Client: The target is the 30S ribosomal protein S3Ae, a component of the small ribosomal subunit. Its sequence is: MVKKLKGKTWYNLVAPKMFDSKVLGKTPAGDSDTIIGRTVEVSIINLLNNPSKYYLKFKFKGVKIEETKVITEFAGLVCLRDYISRMVRHGVRRIDTVQDLTTEDKKKVRVKTLTLISKRARKEVEVTMRKFIKDGIKERVESMKLDDFLSKLLDDSLKRELLTKGNKIYPIRAFEVIKIERLD

The starting minibinder, 72 residues long, is: GEEEEEARIEAKRARLLALLERYIAEFPEDFNLFFNYMYIGVQSADTLEQLERHEESIREDYEYVLEEIAEQ

Predicted complex (target, then binder):
Amino acid sequence: MVKKLKGKTWYNLVAPKMFDSKVLGKTPAGDSDTIIGRTVEVSIINLLNNPSKYYLKFKFKGVKIEETKVITEFAGLVCLRDYISRMVRHGVRRIDTVQDLTTEDKKKVRVKTLTLISKRARKEVEVTMRKFIKDGIKERVESMKLDDFLSKLLDDSLKRELLTKGNKIYPIRAFEVIKIERLD
Amino acid sequence: GEEEEEARIEAKRARLLALLERYIAEFPEDFNLFFNYMYIGVQSADTLEQLERHEESIREDYEYVLEEIAEQ
């Protein structure tokens, strides 16, 4: 537990513009520069008022200070482990993808996805599906700014696009982007 | 003919969508994840074969949900 020292000032951590610069919380610091590089995890419910995405947490990193505001950038996204455990159950085959990609605006990210299909699917279906998912994620990340890709993820249009085409290969029981890490 | 096959496809699509809507409404939200995904697949299916694969997947998931609920 970090003790609060006399003479500290409270700073508001502010989300990126794509989240309407919402206040993520407050943090005390004696020197504003000690806040740069600090990360904060925020449940998506608190950020977007979307209870259906309770299983997502976002990480933001302080990058700039304006008066008593800390401007943050997206640092990562992760699905809760309990949510993943409930999805990966009896009767499904798990297809994972991991890719290091660079967005249109030159942000380097590692993107991890999870796709579930019936255990009855043949191996060739699994291979085809994995390639489809990898190619689909790569196309979108490389053609978009990071914030636009995140918006597409959060408004479910990424899922709908991939599912519409992927379901023609084989029925998909679930698809999630389960982790994103900033590499830069 | 093509008209008869399209009619069979649309009839099967409508039945599967109605079934999924019923399951989504009847089961606790924790168990609706796969049904919500399958809804998209059924909506976008182009052929009777694709719909038949989705029907099989729905049936498998329904059995899984029943087993999971019984274990709680």

What is the site like?

Consultant: It spans helices, strands and loops of the target, mixing nonpolar residues such as M87, L116, L163 and P171 with positively charged ones such as R89, R120, K168 and R173. Every structure and binding outcome here is predicted, not measured. Mutations are always in the binder, and each design is compared with the current lead, initially the starting sequence.

Client: Take Y to K at position 64, in helix 3, where the tyrosine rests against the target's R89 and H90. Would you keep that variant or drop it?

Consultant: Drop it; predicted binding suffers. No reliable pose emerges, but lysine plausibly gives up ring packing while bringing positive charge close to the target's R89.

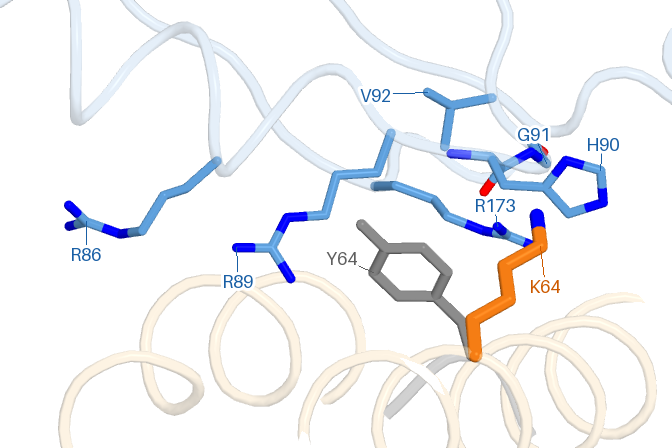
Y to K at position 64 is overlaid on the earlier pose near target R89 and H90, with the old side chain gray, the new one orange and target residues blue. Dashes in these pictures mark polar contacts in a single prediction; some don't hold up in repeat predictions, and the text doesn't count them.

Client: Binder E60, also in helix 3, hydrogen-bonds to the target's S118 and forms salt bridges with R120 and R173. Evaluate the effect of E to Y at position 60 on affinity.

Consultant: There is no discernible effect on predicted affinity, so the current lead stays. Tyrosine only grazes target R173, and binder F34 loses some packing. New contacts may compensate: the backbone of binder D30 bonds to target R86, while binder R53 and S57 pack against target Y170 and R173, respectively.

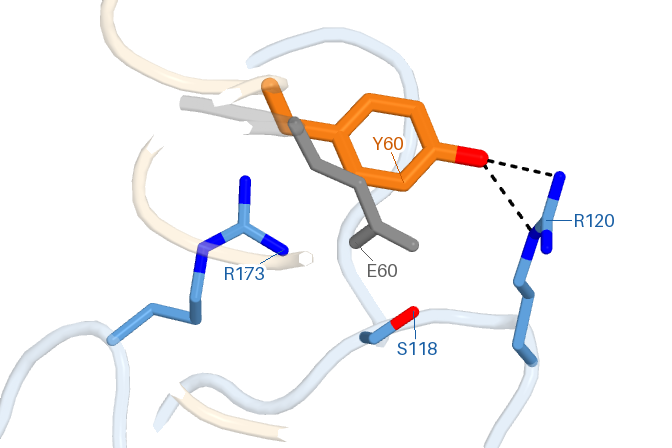
E to Y at position 60 is shown with target S118, R120 and R173.

Client: The binder's loop residue F34 nestles among target M87, V92, L116, R173 and A174. Is it true that F to H at position 34 would leave binding unaffected?

Consultant: No, binding is expected to drop, so F34 stays. The variant cannot be placed with confidence. A smaller, more polar ring probably suits this largely nonpolar patch less well.

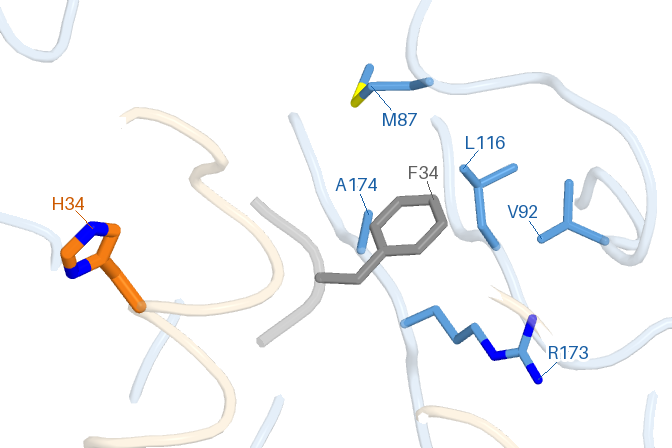
F to H at position 34 is overlaid on the earlier pose among target M87, V92, L116 and A174.

Client: Consider F to D at position 31, D to Y at position 46 and E to Y at position 60. In the binder's loops, F31 brushes target R89 and D46 pairs with target K168, while E60 engages target S118, R120 and R173. Is this design likely to strengthen binding?

Consultant: No, it is predicted to weaken it, and the current lead stands. There is no dependable pose. Losing salt bridges at separate spots may be costly, but no single mutation can take the blame.

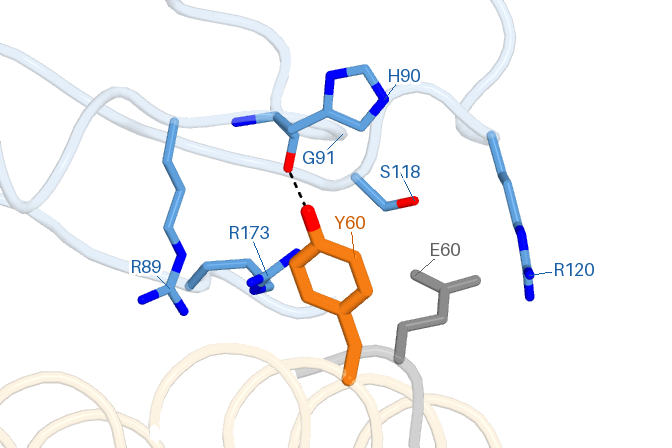
E to Y at position 60 is shown near target R89, S118, R120 and R173.

Client: Binder D61, in helix 3, hardly reaches the target's R173. Does D to Q at position 61 help or hurt?

Consultant: It helps predicted binding greatly, and this design becomes the current lead. Glutamine hydrogen-bonds to target R173. Its extra length probably brings a polar group within reach, which seems to matter more here than aspartate's charge.

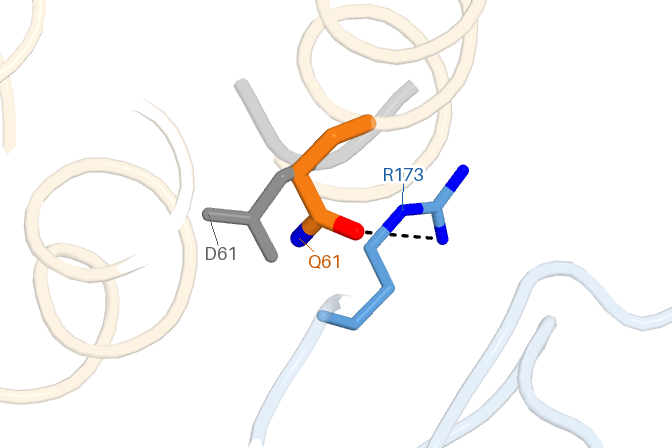
D to Q at position 61 is shown beside target R173.

Client: With Q61 in place, take R to T at position 53 and E to Y at position 68, both in helix 3. R53 bonds to the backbone of target K168 and I169 and leans on P171; E68 packs and forms a salt bridge with target R89. Keep or drop?

Consultant: Drop it; modelled binding suffers badly. Both mutations remove groups that make polar contacts, but without a trustworthy pose the cause remains open.

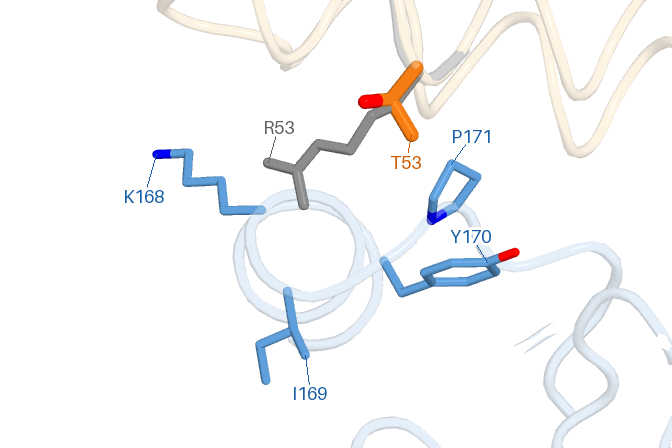
R to T at position 53 is overlaid on the earlier pose near target K168, I169 and P171.

Client: Binder Y37, in helix 2, lies against target K159, L163, R173, A174 and F175, bonding to K159, E176 and the F175 backbone. Evaluate Y to Q at position 37 together with R to A at position 53 and E to Y at position 68, whose old contacts are as just described.

Consultant: Predicted affinity increases, and all three mutations enter the current lead. Q37 retains bonds to target E176 and the F175 backbone, and packs against K159, L163 and A174. A53 still touches target P171, and Y68 lies against target R89. Among other shifts, binder E56 gains a salt bridge with target R120, and the binder's S44 backbone bonds to target K168.

Glutamine's amide apparently covers much of tyrosine's role, though the credit cannot be divided. Since Y68 also appears in the previous design, it evidently need not be harmful.

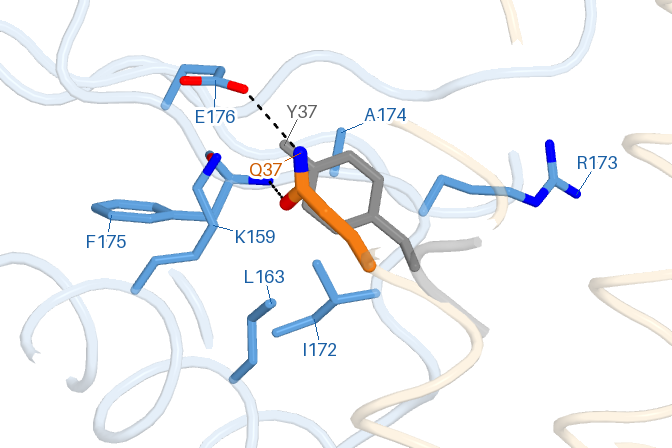
Y to Q at position 37 is shown with target K159, L163, F175 and E176.

Client: Now F to W at position 34, S to N at position 44 and Y to H at position 68. F34 touches target M87, L116 and A174; S44, in helix 2, meets target T164 and K168; Y68 rests on target R89. Would binding be unaffected?

Consultant: No, computed binding falls sharply, so none is carried forward. No convincing pose results. Tryptophan may be too bulky for its patch, but either accompanying mutation could be responsible.

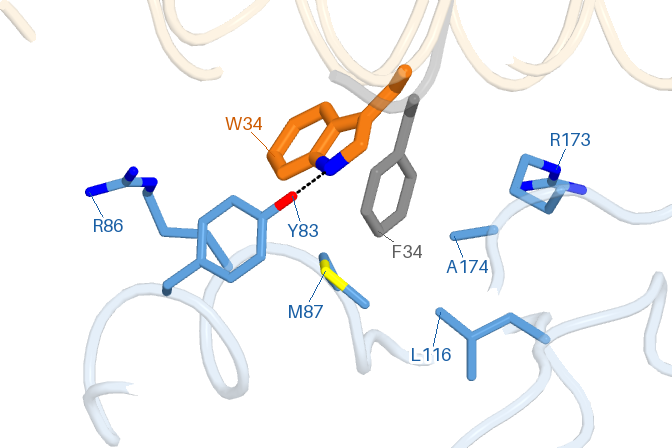
F to W at position 34 is shown among target Y83, M87, L116 and A174.

Client: What about F to Y at position 34, on that same patch, with Y to I at position 64? Y64 currently packs against target H90 and G91 and bonds to the G91 backbone. Is that likely to strengthen binding?

Consultant: Yes, the prediction is stronger binding, making this the current lead. Y34 keeps the ring's packing, adds target R173 and hydrogen-bonds to the backbone of target M87. I64 stays against target H90 and G91 without the bond. Elsewhere, binder L33 trades target Y55 for R86, and binder E67 and E71 lose their links to target H90 and R89. The new hydroxyl may anchor the loop, although neither mutation is seen alone.

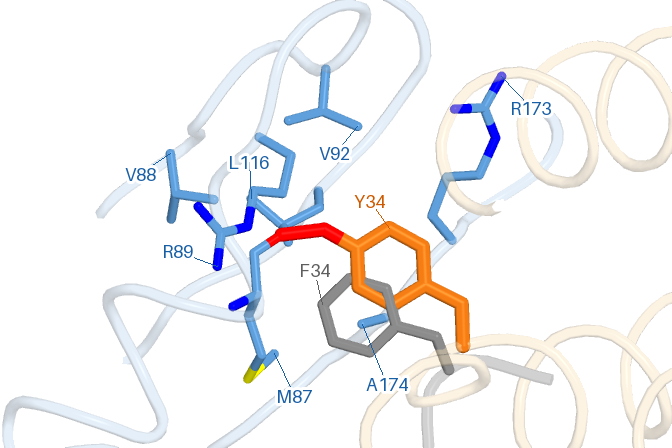
F to Y at position 34 is shown with target M87, L116, R173 and A174.

Client: From there, take Y to L at position 34 and D to Q at position 46, replacing the ring bonded to target M87 and the acid paired with target K168. Does that help or hurt?

Consultant: It hurts predicted binding severely, so Y34 and D46 remain. The pose is uncertain. Leucine has no hydroxyl and glutamine no charge, and either loss might contribute.

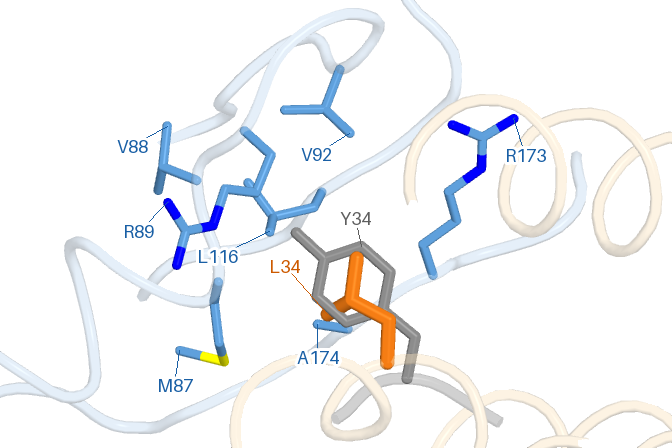
Y to L at position 34 is shown near target M87, V92, L116 and R173.

Client: Another design has Q to D at position 37, S to A at position 44 and S to E at position 57. Q37 bonds to target F175 and E176, and S44 sits against target T164. S57, in helix 3, touches target P171 and bonds to R173. Would you keep it?

Consultant: Drop it; expected binding suffers greatly, and no clear placement emerges. Aspartate is shorter than glutamine and could be repelled by target E176, while glutamate might crowd the space serine occupies. Both are inferences from a combined change.

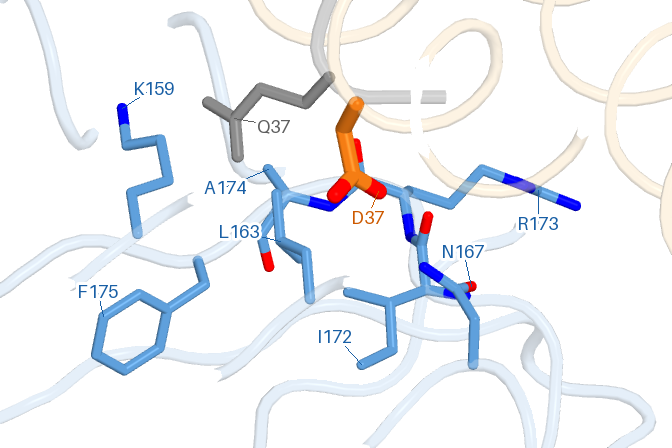
Q to D at position 37 is overlaid on the earlier pose near target K159, L163 and F175.

Client: Evaluate D to Q at position 46 with E to H at position 60. D46 pairs with target K168, and E60 with target R120 and R173, besides bonding to S118.

Consultant: Predicted affinity decreases steeply, and the current lead holds. The binder adopts a different pose, where Q46 has no lasting contact and H60 packs against target M87 and R173, bonding to the M87 backbone. The acids may together help hold the original orientation.

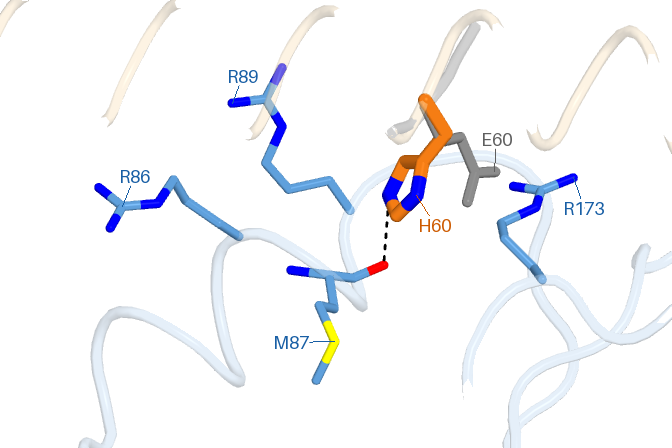
E to H at position 60 is shown near target M87 and R173, with the old binder overlaid on the new pose.

Client: Binder S44 packs against target T164, and its backbone bonds to target K168. Is it true that S to N at position 44, alone, would leave binding unaffected?

Consultant: No, modelled binding drops a long way, so serine stays. Asparagine preserves those contacts and even adds a hydrogen bond to target T164, while binder L33 loses touch with target R86. The contacts don't explain so large a fall. It does suggest that N44 could have contributed to the decline in the earlier tryptophan design.

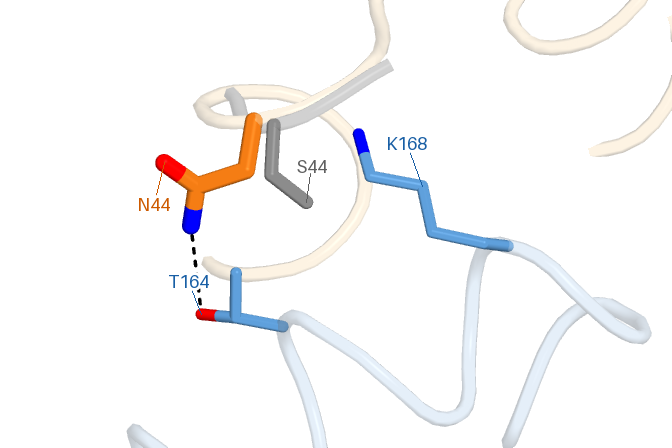
S to N at position 44 is shown with target T164 and K168.

Client: Is E to V at position 60 likely to strengthen binding, given the glutamate's contacts with target S118, R120 and R173?

Consultant: No, it is predicted to weaken it greatly, and E60 remains. There is no reliable pose, but valine's side chain cannot make those polar contacts. Charge is unlikely to be the whole story, because tyrosine is tolerated here in the starting design. Valine's short, branched shape may suit this helix poorly, or the current lead may depend more on E60.

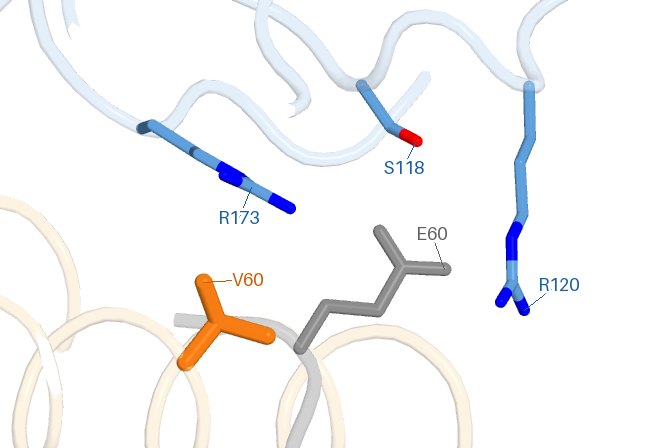
E to V at position 60 is shown with target S118, R120 and R173.

Client: Take Y to L at position 34, Q to D at position 37 and S to E at position 44. Y34 bonds to target M87, Q37 to target F175 and E176, and S44 adjoins target T164. Does the combination help or hurt?

Consultant: It hurts computed binding badly, leaving the current lead in place. The binder has no well-defined position. Lost hydrogen bonds, repulsion from target E176 and crowding near T164 are all plausible, but cannot be separated.

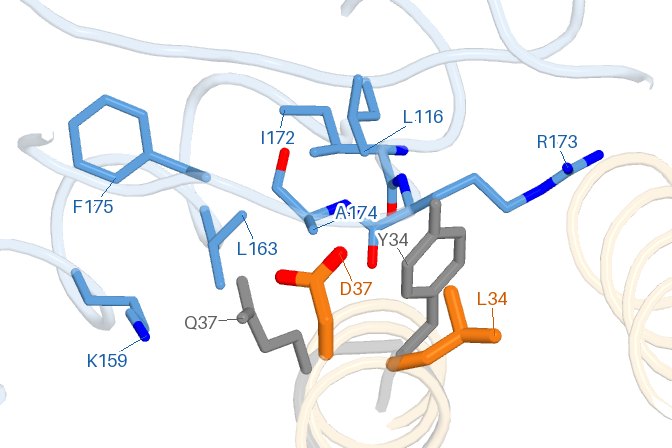
Y to L at position 34 and Q to D at position 37 are overlaid on the earlier pose near target L116, K159, R173 and F175.

Client: Which design is best overall?

Consultant: The current lead, whose sequence is: GEEEEEARIEAKRARLLALLERYIAEFPEDFNLYFNQMYIGVQSADTLEQLEAHEESIREQYEIVLEYIAEQ

It differs from the start by carrying Y34, Q37, A53, Q61, I64 and Y68. Its predicted binding is far better, and its interface is modelled with confidence.

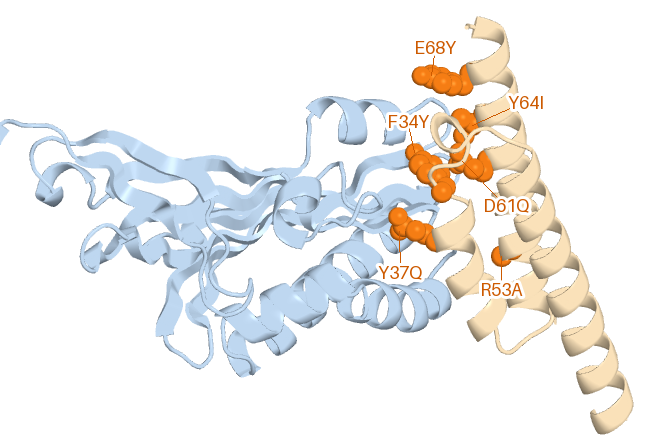
The whole final complex shows the target in pale blue and the binder in pale orange, with side chains that differ from the start as orange spheres.

Client: So what does this target want from a binder?

Consultant: The predictions favor an aromatic ring at binder position 34 against target M87, L116 and A174, with tyrosine also reaching the M87 backbone. At position 37, they favor a neutral hydrogen-bonding side chain, such as glutamine, beside target F175 and E176. Around target R173 they favor a polar network of binder S57, E60 and Q61, with glutamine at 61 the clearest individual gain.

Acids at binder positions 46, 56 and 60 complement the target's K168, R120 and R173, while A53, I64 and Y68 supply packing against target P171, H90 and R89, respectively. Position 44 is best left as serine.

The predictions argue against histidine at 34, asparagine at 44, valine at 60 and lysine at 64. Leucine or tryptophan at 34, aspartate at 37 and removal of the acid at 46 also look unfavorable, though that evidence comes only from combined mutations.